Student: The target is a bacterial anti-sigma factor antagonist: MEGASVNFEIADHEIDDVTHVIELAGEVDLYTAPEFKDRLVALIDQGKRRLVVDLSRTTFIDSTTLGVLVGGVKRLRPLGGALALVCSDANILKIFEITGLDRVFPIYRTRAEALAAVAETAS

The starting nanobody, numbered sequentially rather than by an antibody scheme, is: QLQLVESGGGLVQAGGSMRLSCAASGSGDIISEGWHRQAPGKQRELVAAIIEDFTNYDDSVKGRFTISRDNTKNTVYLQMNSLKVEDTAVYYCARLVYERGEIVIYWGQGTQVTVSS

The two are predicted to dock like this:
Amino acid sequence: MEGASVNFEIADHEIDDVTHVIELAGEVDLYTAPEFKDRLVALIDQGKRRLVVDLSRTTFIDSTTLGVLVGGVKRLRPLGGALALVCSDANILKIFEITGLDRVFPIYRTRAEALAAVAETAS
Amino acid sequence: QLQLVESGGGLVQAGGSMRLSCAASGSGDIISEGWHRQAPGKQRELVAAIIEDFTNYDDSVKGRFTISRDNTKNTVYLQMNSLKVEDTAVYYCARLVYERGEIVIYWGQGTQVTVSS
Repeated sequence: MEGASVNFEIADHEIDDVTHVIELAGEVDLYTAPEFKDRLVALIDQGKRRLVVDLSRTTFIDSTTLGVLVGGVKRLRPLGGALALVCSDANILKIFEITGLDRVFPIYRTRAEALAAVAETAS
Repeated sequence: QLQLVESGGGLVQAGGSMRLSCAASGSGDIISEGWHRQAPGKQRELVAAIIEDFTNYDDSVKGRFTISRDNTKNTVYLQMNSLKVEDTAVYYCARLVYERGEIVIYWGQGTQVTVSS
């Protein structure tokens, strides 16, 4: 995607019967977070236990979206599942550091690293 | 031009309680509000944060400290119970906001909390 801004986009990619990637692009805020939440909840209800949320193309994230991510972790924990993030944007990473949310869900620079991590922790 | 004013610090005996307040002036696109602390010779560390309707606590204070918000007063509180000598630090309130598309952290001036044995 070229240019300074990216319209909100959500895509999901099945890796296997328990592992799924949700990719977010553009600005994720109170207007778009409900779609993200519905997708996340539906995947967990369908039996996904190892989730990667890829923020590599995300340019903005607000407190509502952070709440959806925390809700996802809380939903997965009693099921023995795991949620990991992909993010390398320094501004978004600063949000996680200041809020302490980097202790709630692990954050990786690449999708491959995140997928490896959730395979190890969701046993 | 957000300003944060802490109050409520001071001297307290171990096992005691204290409530810190952080009144804010101004507004913005708020990401989170919270408290950090810095003990002598240590780095500033997160104590507690509010993000929307959920709270995040450092493990060392879980079950003893409670962060809360009064939206009508634009004020965030930290209730500290069962205080330990290790809780001695300067406590800073913080507000993380978006301003002009950038993330900005506002800090209060800090309030000293001293826990004596």

Where do they meet?

Tutor: On a mostly helical surface, with nanobody CDR2 near target Ser63, Leu66 and Leu101, and CDR3 near target Phe60, Ile95 and Ile98. Nothing here comes from an assay; structures and binding effects alike are predictions.

Student: What about nanobody aspartate 29 to threonine with tyrosine 98 to arginine?

Tutor: Asp29 in CDR1 has no lasting contact; Tyr98 in CDR3 touches target Phe60 and Ile61, hydrogen-bonding to the latter's backbone. Predicted binding is improved, making this design the incumbent. Arg98 retains Phe60 and forms a salt bridge with target Glu27, the likelier cause since Thr29 stays unengaged.

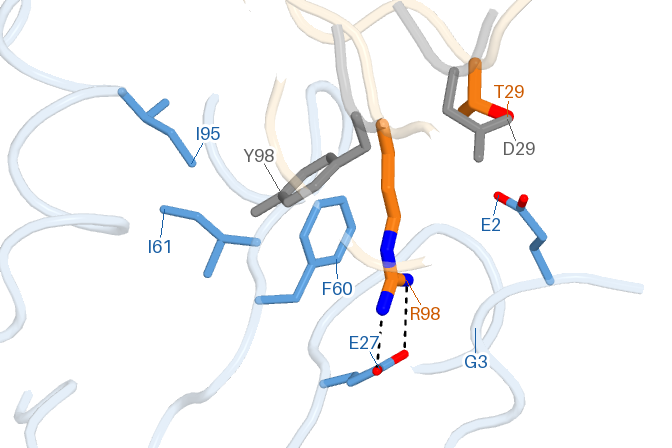
Tyrosine 98 to arginine and aspartate 29 to threonine, old side chains gray and new orange, with target residues including Glu27 and Phe60 blue. The close-ups each come from a single predicted structure, whose polar contacts are dashed; the description keeps to bonds found in a majority of the models.

Student: And glutamate 52 to asparagine with asparagine 56 to phenylalanine?

Tutor: In CDR2, Glu52 hydrogen-bonds to target Ser63, and Asn56 to the backbone of target Thr99 and Gly100. The pair badly underperforms in silico. Asn52 only touches Ser63, and Phe56 meets target Val104. Losing those hydrogen bonds may be responsible; a phenyl ring cannot replace an amide's grip on backbone.

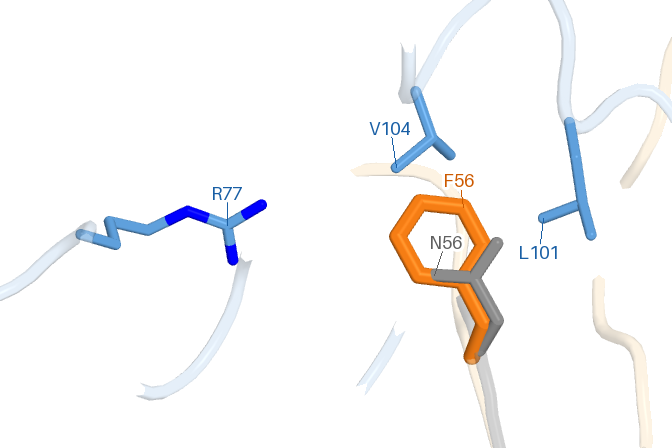
Asparagine 56 to phenylalanine near target Leu101 and Val104, with the old binder overlaid on the new pose.

Student: What does serine 32 to glutamine do?

Tutor: Ser32 in CDR1 grazes target Thr99. The substitution is predicted to diminish binding. Gln32 sits more closely against Thr99, so the contacts don't explain the loss.

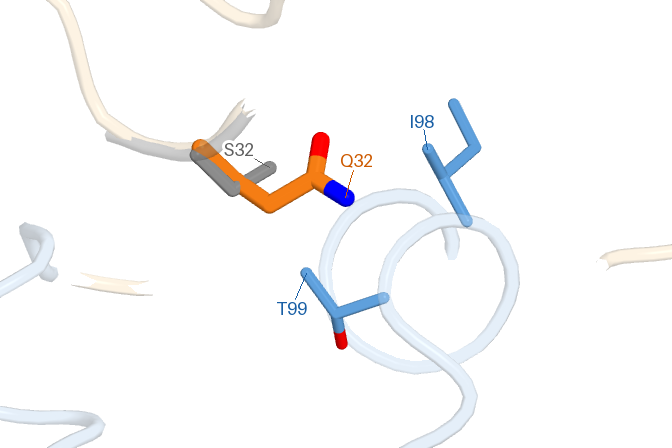
Serine 32 to glutamine beside target Ile98 and Thr99.

Student: How about aspartate 58 to isoleucine with isoleucine 103 to threonine?

Tutor: Asp58 in CDR2 forms a salt bridge with target Arg103; Ile103 in CDR3 touches target Phe60, Asn91 and Ile95. Predicted binding is essentially unchanged, and the incumbent stays. The bridge disappears, and Thr103 keeps only Ile95. Either both substitutions matter little or their effects cancel.

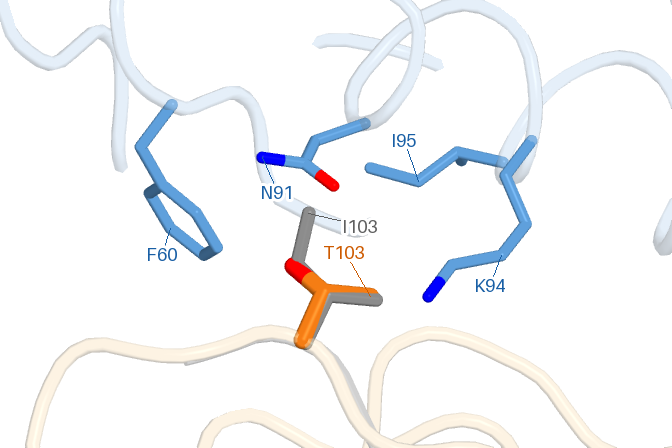
Isoleucine 103 to threonine near target Phe60, Asn91 and Ile95.

Student: And isoleucine 103 to alanine?

Tutor: Against the same three target contacts, this is predicted to be advantageous and is carried forward. Nanobody Ala103 retains just target Ile95. Since nothing else is substituted, a small side chain seems to suit this spot, perhaps by easing crowding.

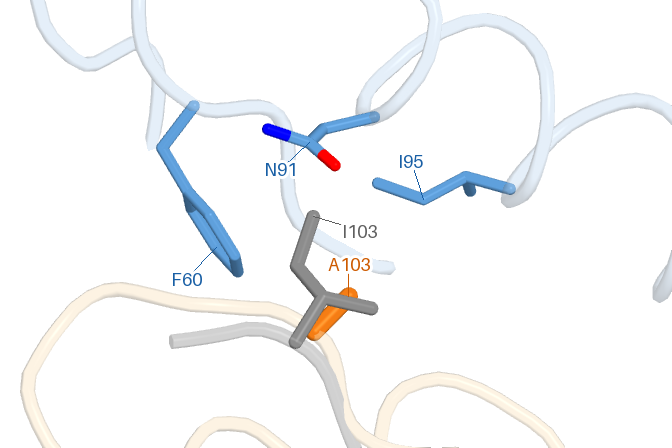
Isoleucine 103 to alanine near target Phe60, Asn91 and Ile95.

Student: What about phenylalanine 54 to leucine with leucine 96 to tyrosine?

Tutor: Phe54 in CDR2 rests against target Val70, Lys74 and Leu101; Leu96 in CDR3 meets target Ile95. This design is expected to be a much weaker binder. Leu54 keeps only Val70, while Tyr96 gains no new partner. Reduced hydrophobic coverage, the bulkier tyrosine, or both could be responsible.

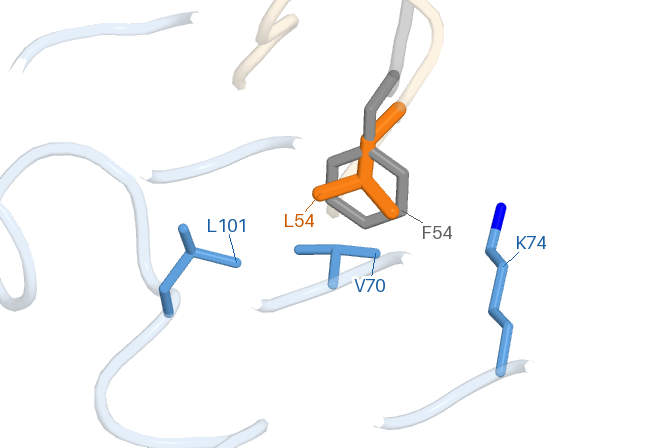
Phenylalanine 54 to leucine beside target Val70, Lys74 and Leu101.

Student: And arginine 98 to isoleucine with glycine 101 to leucine?

Tutor: Arg98 pairs with target Glu27 and touches target Phe60, which Gly101 in CDR3 skims. Predicted binding is sharply reduced. Nanobody Ile98 keeps Phe60 but cannot form the salt bridge, and the new leucine hardly reaches the target. Framework His36 also loses its hold on target Ile98. The missing charge and lost glycine flexibility may both contribute.

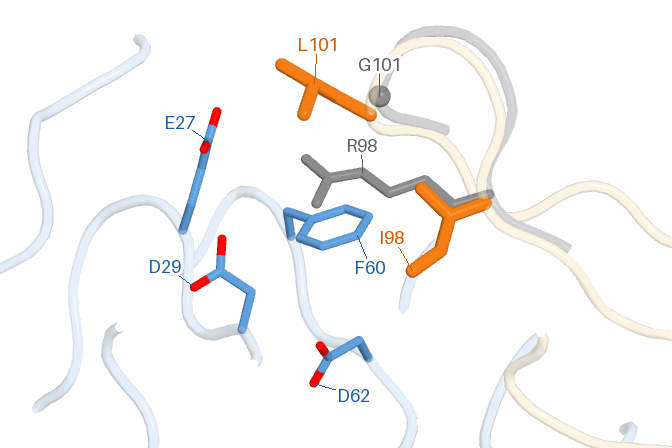
Arginine 98 to isoleucine and glycine 101 to leucine near target Glu27 and Phe60.

Student: How does arginine 98 to glutamate with isoleucine 105 to leucine fare?

Tutor: Arg98 bridges to target Glu27, and Ile105 in CDR3 leans on target Ile98. The design underperforms in silico. Leu105 preserves its contact, but Glu98 puts negative charge beside Glu27, making repulsion the likelier explanation.

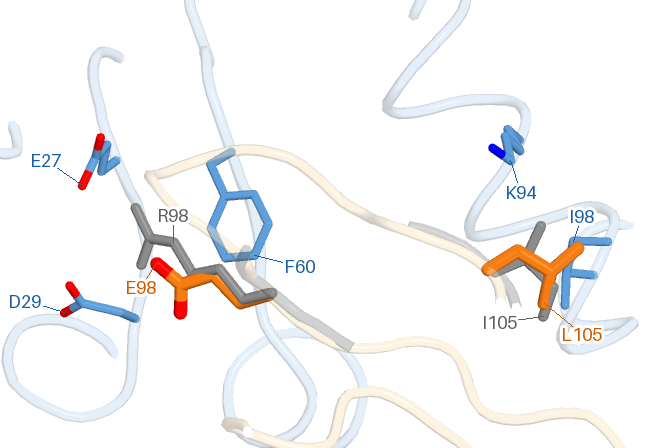
Arginine 98 to glutamate and isoleucine 105 to leucine near target Glu27, Phe60 and Ile98.

Student: What about isoleucine 30 to threonine with isoleucine 105 to phenylalanine?

Tutor: Ile30 in CDR1 brushes target Ser63, and Ile105 touches target Ile98. The combination is predicted to be damaging. Thr30 remains peripheral, while Phe105 spreads across target Lys94, Ile95 and Ile98. The ring may be too bulky, though the contacts show no clear cause.

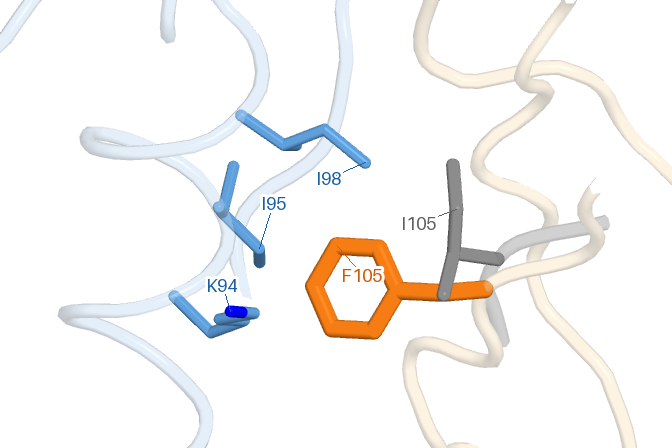
Isoleucine 105 to phenylalanine beside target Lys94, Ile95 and Ile98.

Student: And phenylalanine 54 to tryptophan with leucine 96 to phenylalanine?

Tutor: Phe54 covers target Val70, Lys74 and Leu101; Leu96 touches target Ile95. Predicted binding is greatly reduced. Trp54 trades Lys74 for target Val104, and Phe96 adds target Lys94 and Ile98, but nanobody Asn56 loses its hydrogen bond to target Gly100. Larger rings may disturb the neighbouring fit.

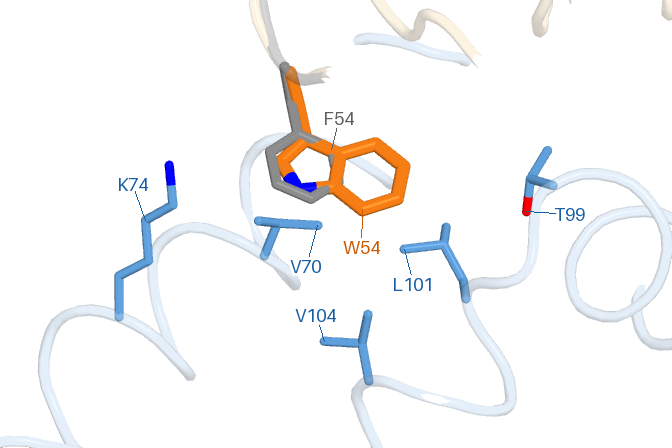
Phenylalanine 54 to tryptophan among target Val70, Lys74, Leu101 and Val104.

Student: What happens with isoleucine 31 to histidine and glycine 101 to glutamate?

Tutor: Ile31 in CDR1 lies against target Phe60, which Gly101 scarcely reaches. This is expected to be a weaker binder. His31 contacts target Asp62 instead, and Glu101 approaches target Glu27. Lost hydrophobic contact and charge repulsion are both plausible costs.

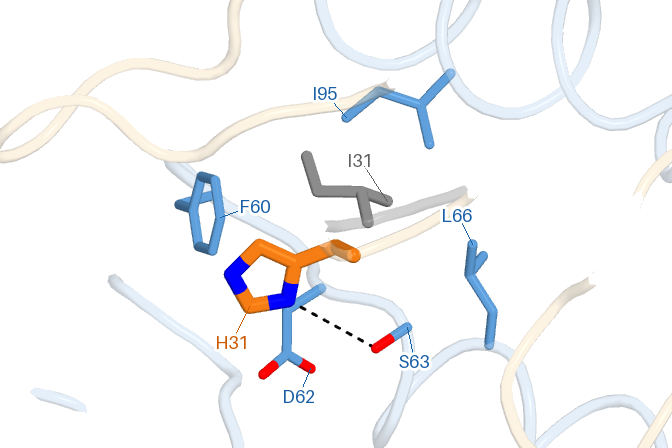
Isoleucine 31 to histidine near target Phe60 and Asp62.

Student: How about glutamate 52 to glycine with isoleucine 105 to valine?

Tutor: Glu52 hydrogen-bonds to target Ser63 and touches target Thr64; Ile105 meets target Ile98. The pair is predicted to boost binding, and both enter the incumbent. Gly52 only grazes Ser63, Val105 keeps Ile98, and framework Leu46 now reaches target Thr99 and Gly100. Smaller side chains may let the nanobody settle better, though neither can be credited alone.

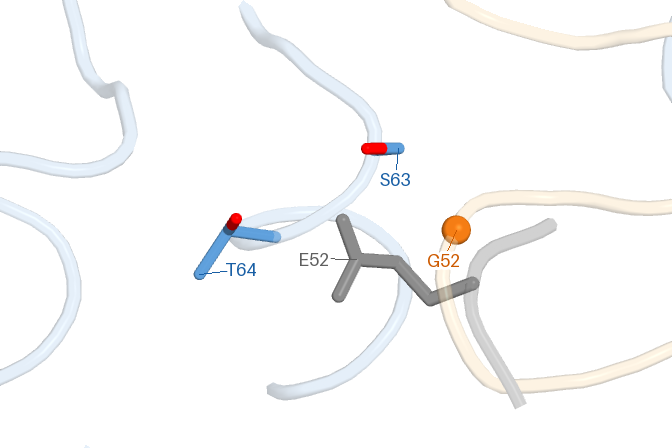
Glutamate 52 to glycine beside target Ser63 and Thr64.

Student: And leucine 96 to aspartate with alanine 103 to threonine?

Tutor: Leu96 now touches target Ile95 and Ile98; Ala103 touches Ile95 and makes a backbone hydrogen bond to target Lys94. Predicted binding is reduced. Asp96 loses Ile95, and Thr103 loses the hydrogen bond. Charge probably suits this greasy patch poorly, and threonine's extra bulk may add to the cost.

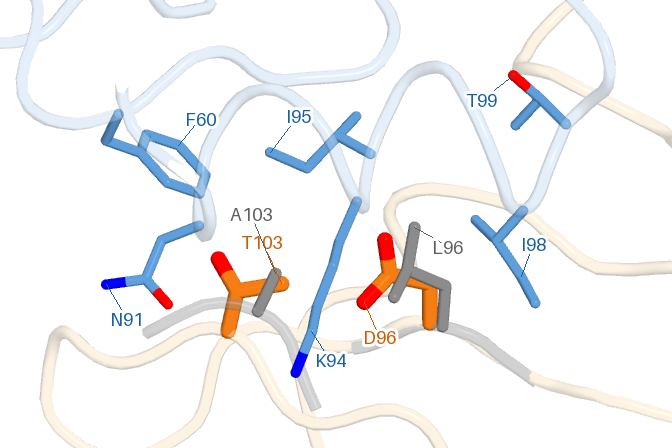
Leucine 96 to aspartate and alanine 103 to threonine near target Lys94, Ile95 and Ile98.

Student: What does arginine 98 to phenylalanine do?

Tutor: Arg98 still engages target Glu27 and Phe60. Its replacement underperforms in silico. Phe98 keeps Phe60 without the salt bridge, so this lone substitution supports the inference that the positive charge matters.

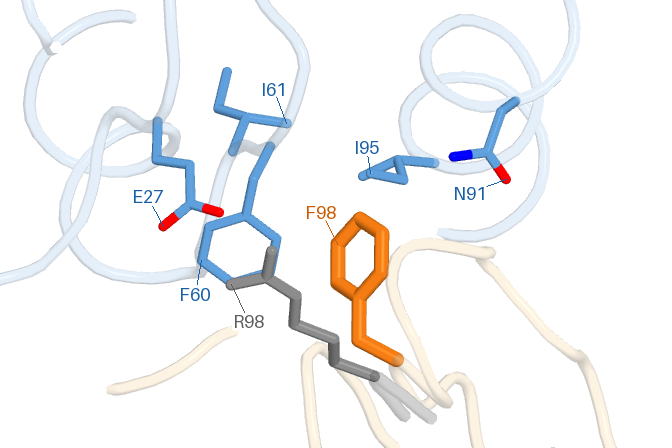
Arginine 98 to phenylalanine near target Glu27 and Phe60.

Student: What about isoleucine 51 to arginine with phenylalanine 54 to glutamine?

Tutor: Ile51 in CDR2 nestles among target Ser63, Leu66, Thr99 and Leu101; Phe54 covers target Leu66, Gly67, Val70 and Leu101. The pair is predicted to be severely damaging. No reliable binding arrangement emerges, so new contacts are unknown. Charged and polar groups presumably cannot fill this largely hydrophobic area.

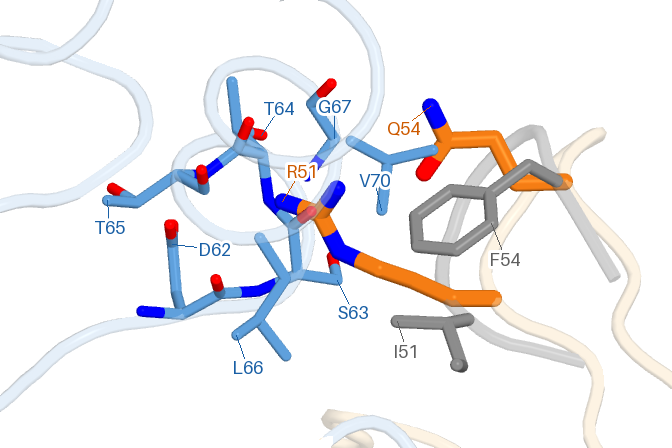
Isoleucine 51 to arginine and phenylalanine 54 to glutamine, overlaid on the earlier design's pose near target Ser63, Leu66 and Val70.

Student: And isoleucine 51 to serine?

Tutor: Ile51 occupies that same hollow, and the substitution is predicted to diminish binding. Ser51 makes only glancing contact with target Ser63, Leu66 and Thr99, probably leaving the space underfilled.

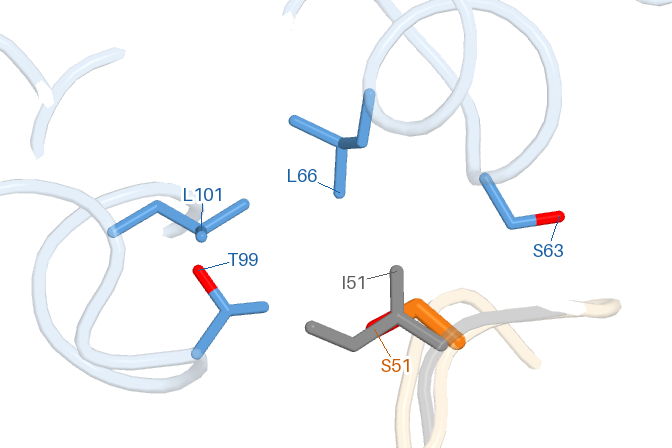
Isoleucine 51 to serine among target Ser63, Leu66, Thr99 and Leu101.

Student: Which design comes out best overall?

Tutor: The one combining aspartate 29 to threonine, glutamate 52 to glycine, tyrosine 98 to arginine, isoleucine 103 to alanine and isoleucine 105 to valine. Its interface is confidently modelled, and it is expected to be a much stronger binder than the start: QLQLVESGGGLVQAGGSMRLSCAASGSGTIISEGWHRQAPGKQRELVAAIIGDFTNYDDSVKGRFTISRDNTKNTVYLQMNSLKVEDTAVYYCARLVRERGEAVVYWGQGTQVTVSS

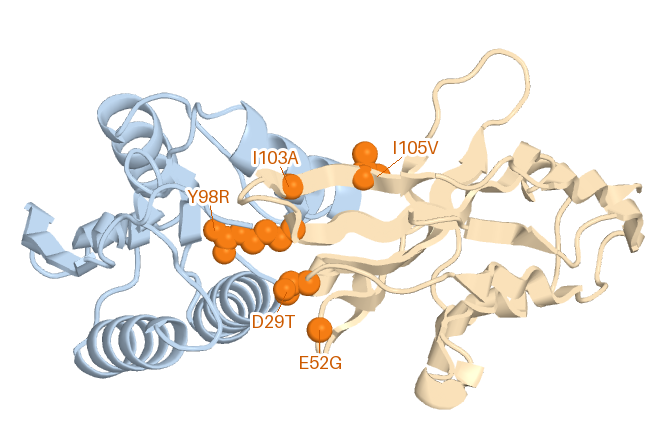
The final complex, target pale blue and binder pale orange, with side chains that differ from the start as orange spheres.

Student: What does this target want from a binder?

Tutor: The predictions favor hydrophobic Ile51 and Phe54 against target Leu66 and Leu101, an amide at binder position 56 for the target backbone, and positive Arg98 opposite target Glu27. Along target Ile95 and Ile98, they favor modest nonpolar side chains: Leu96, Ala103 and Val105. Binder position 52 can be as small as glycine. The evidence is clearest at positions 51, 98 and 103, where substitutions appear alone.

They disfavor polar replacements in the hydrophobic centre, glutamine at binder position 32 and negative charge near target Glu27. Paired substitutions also caution against resizing Phe54 or placing aromatic rings at binder positions 96 and 105, even when those rings touch more of the target.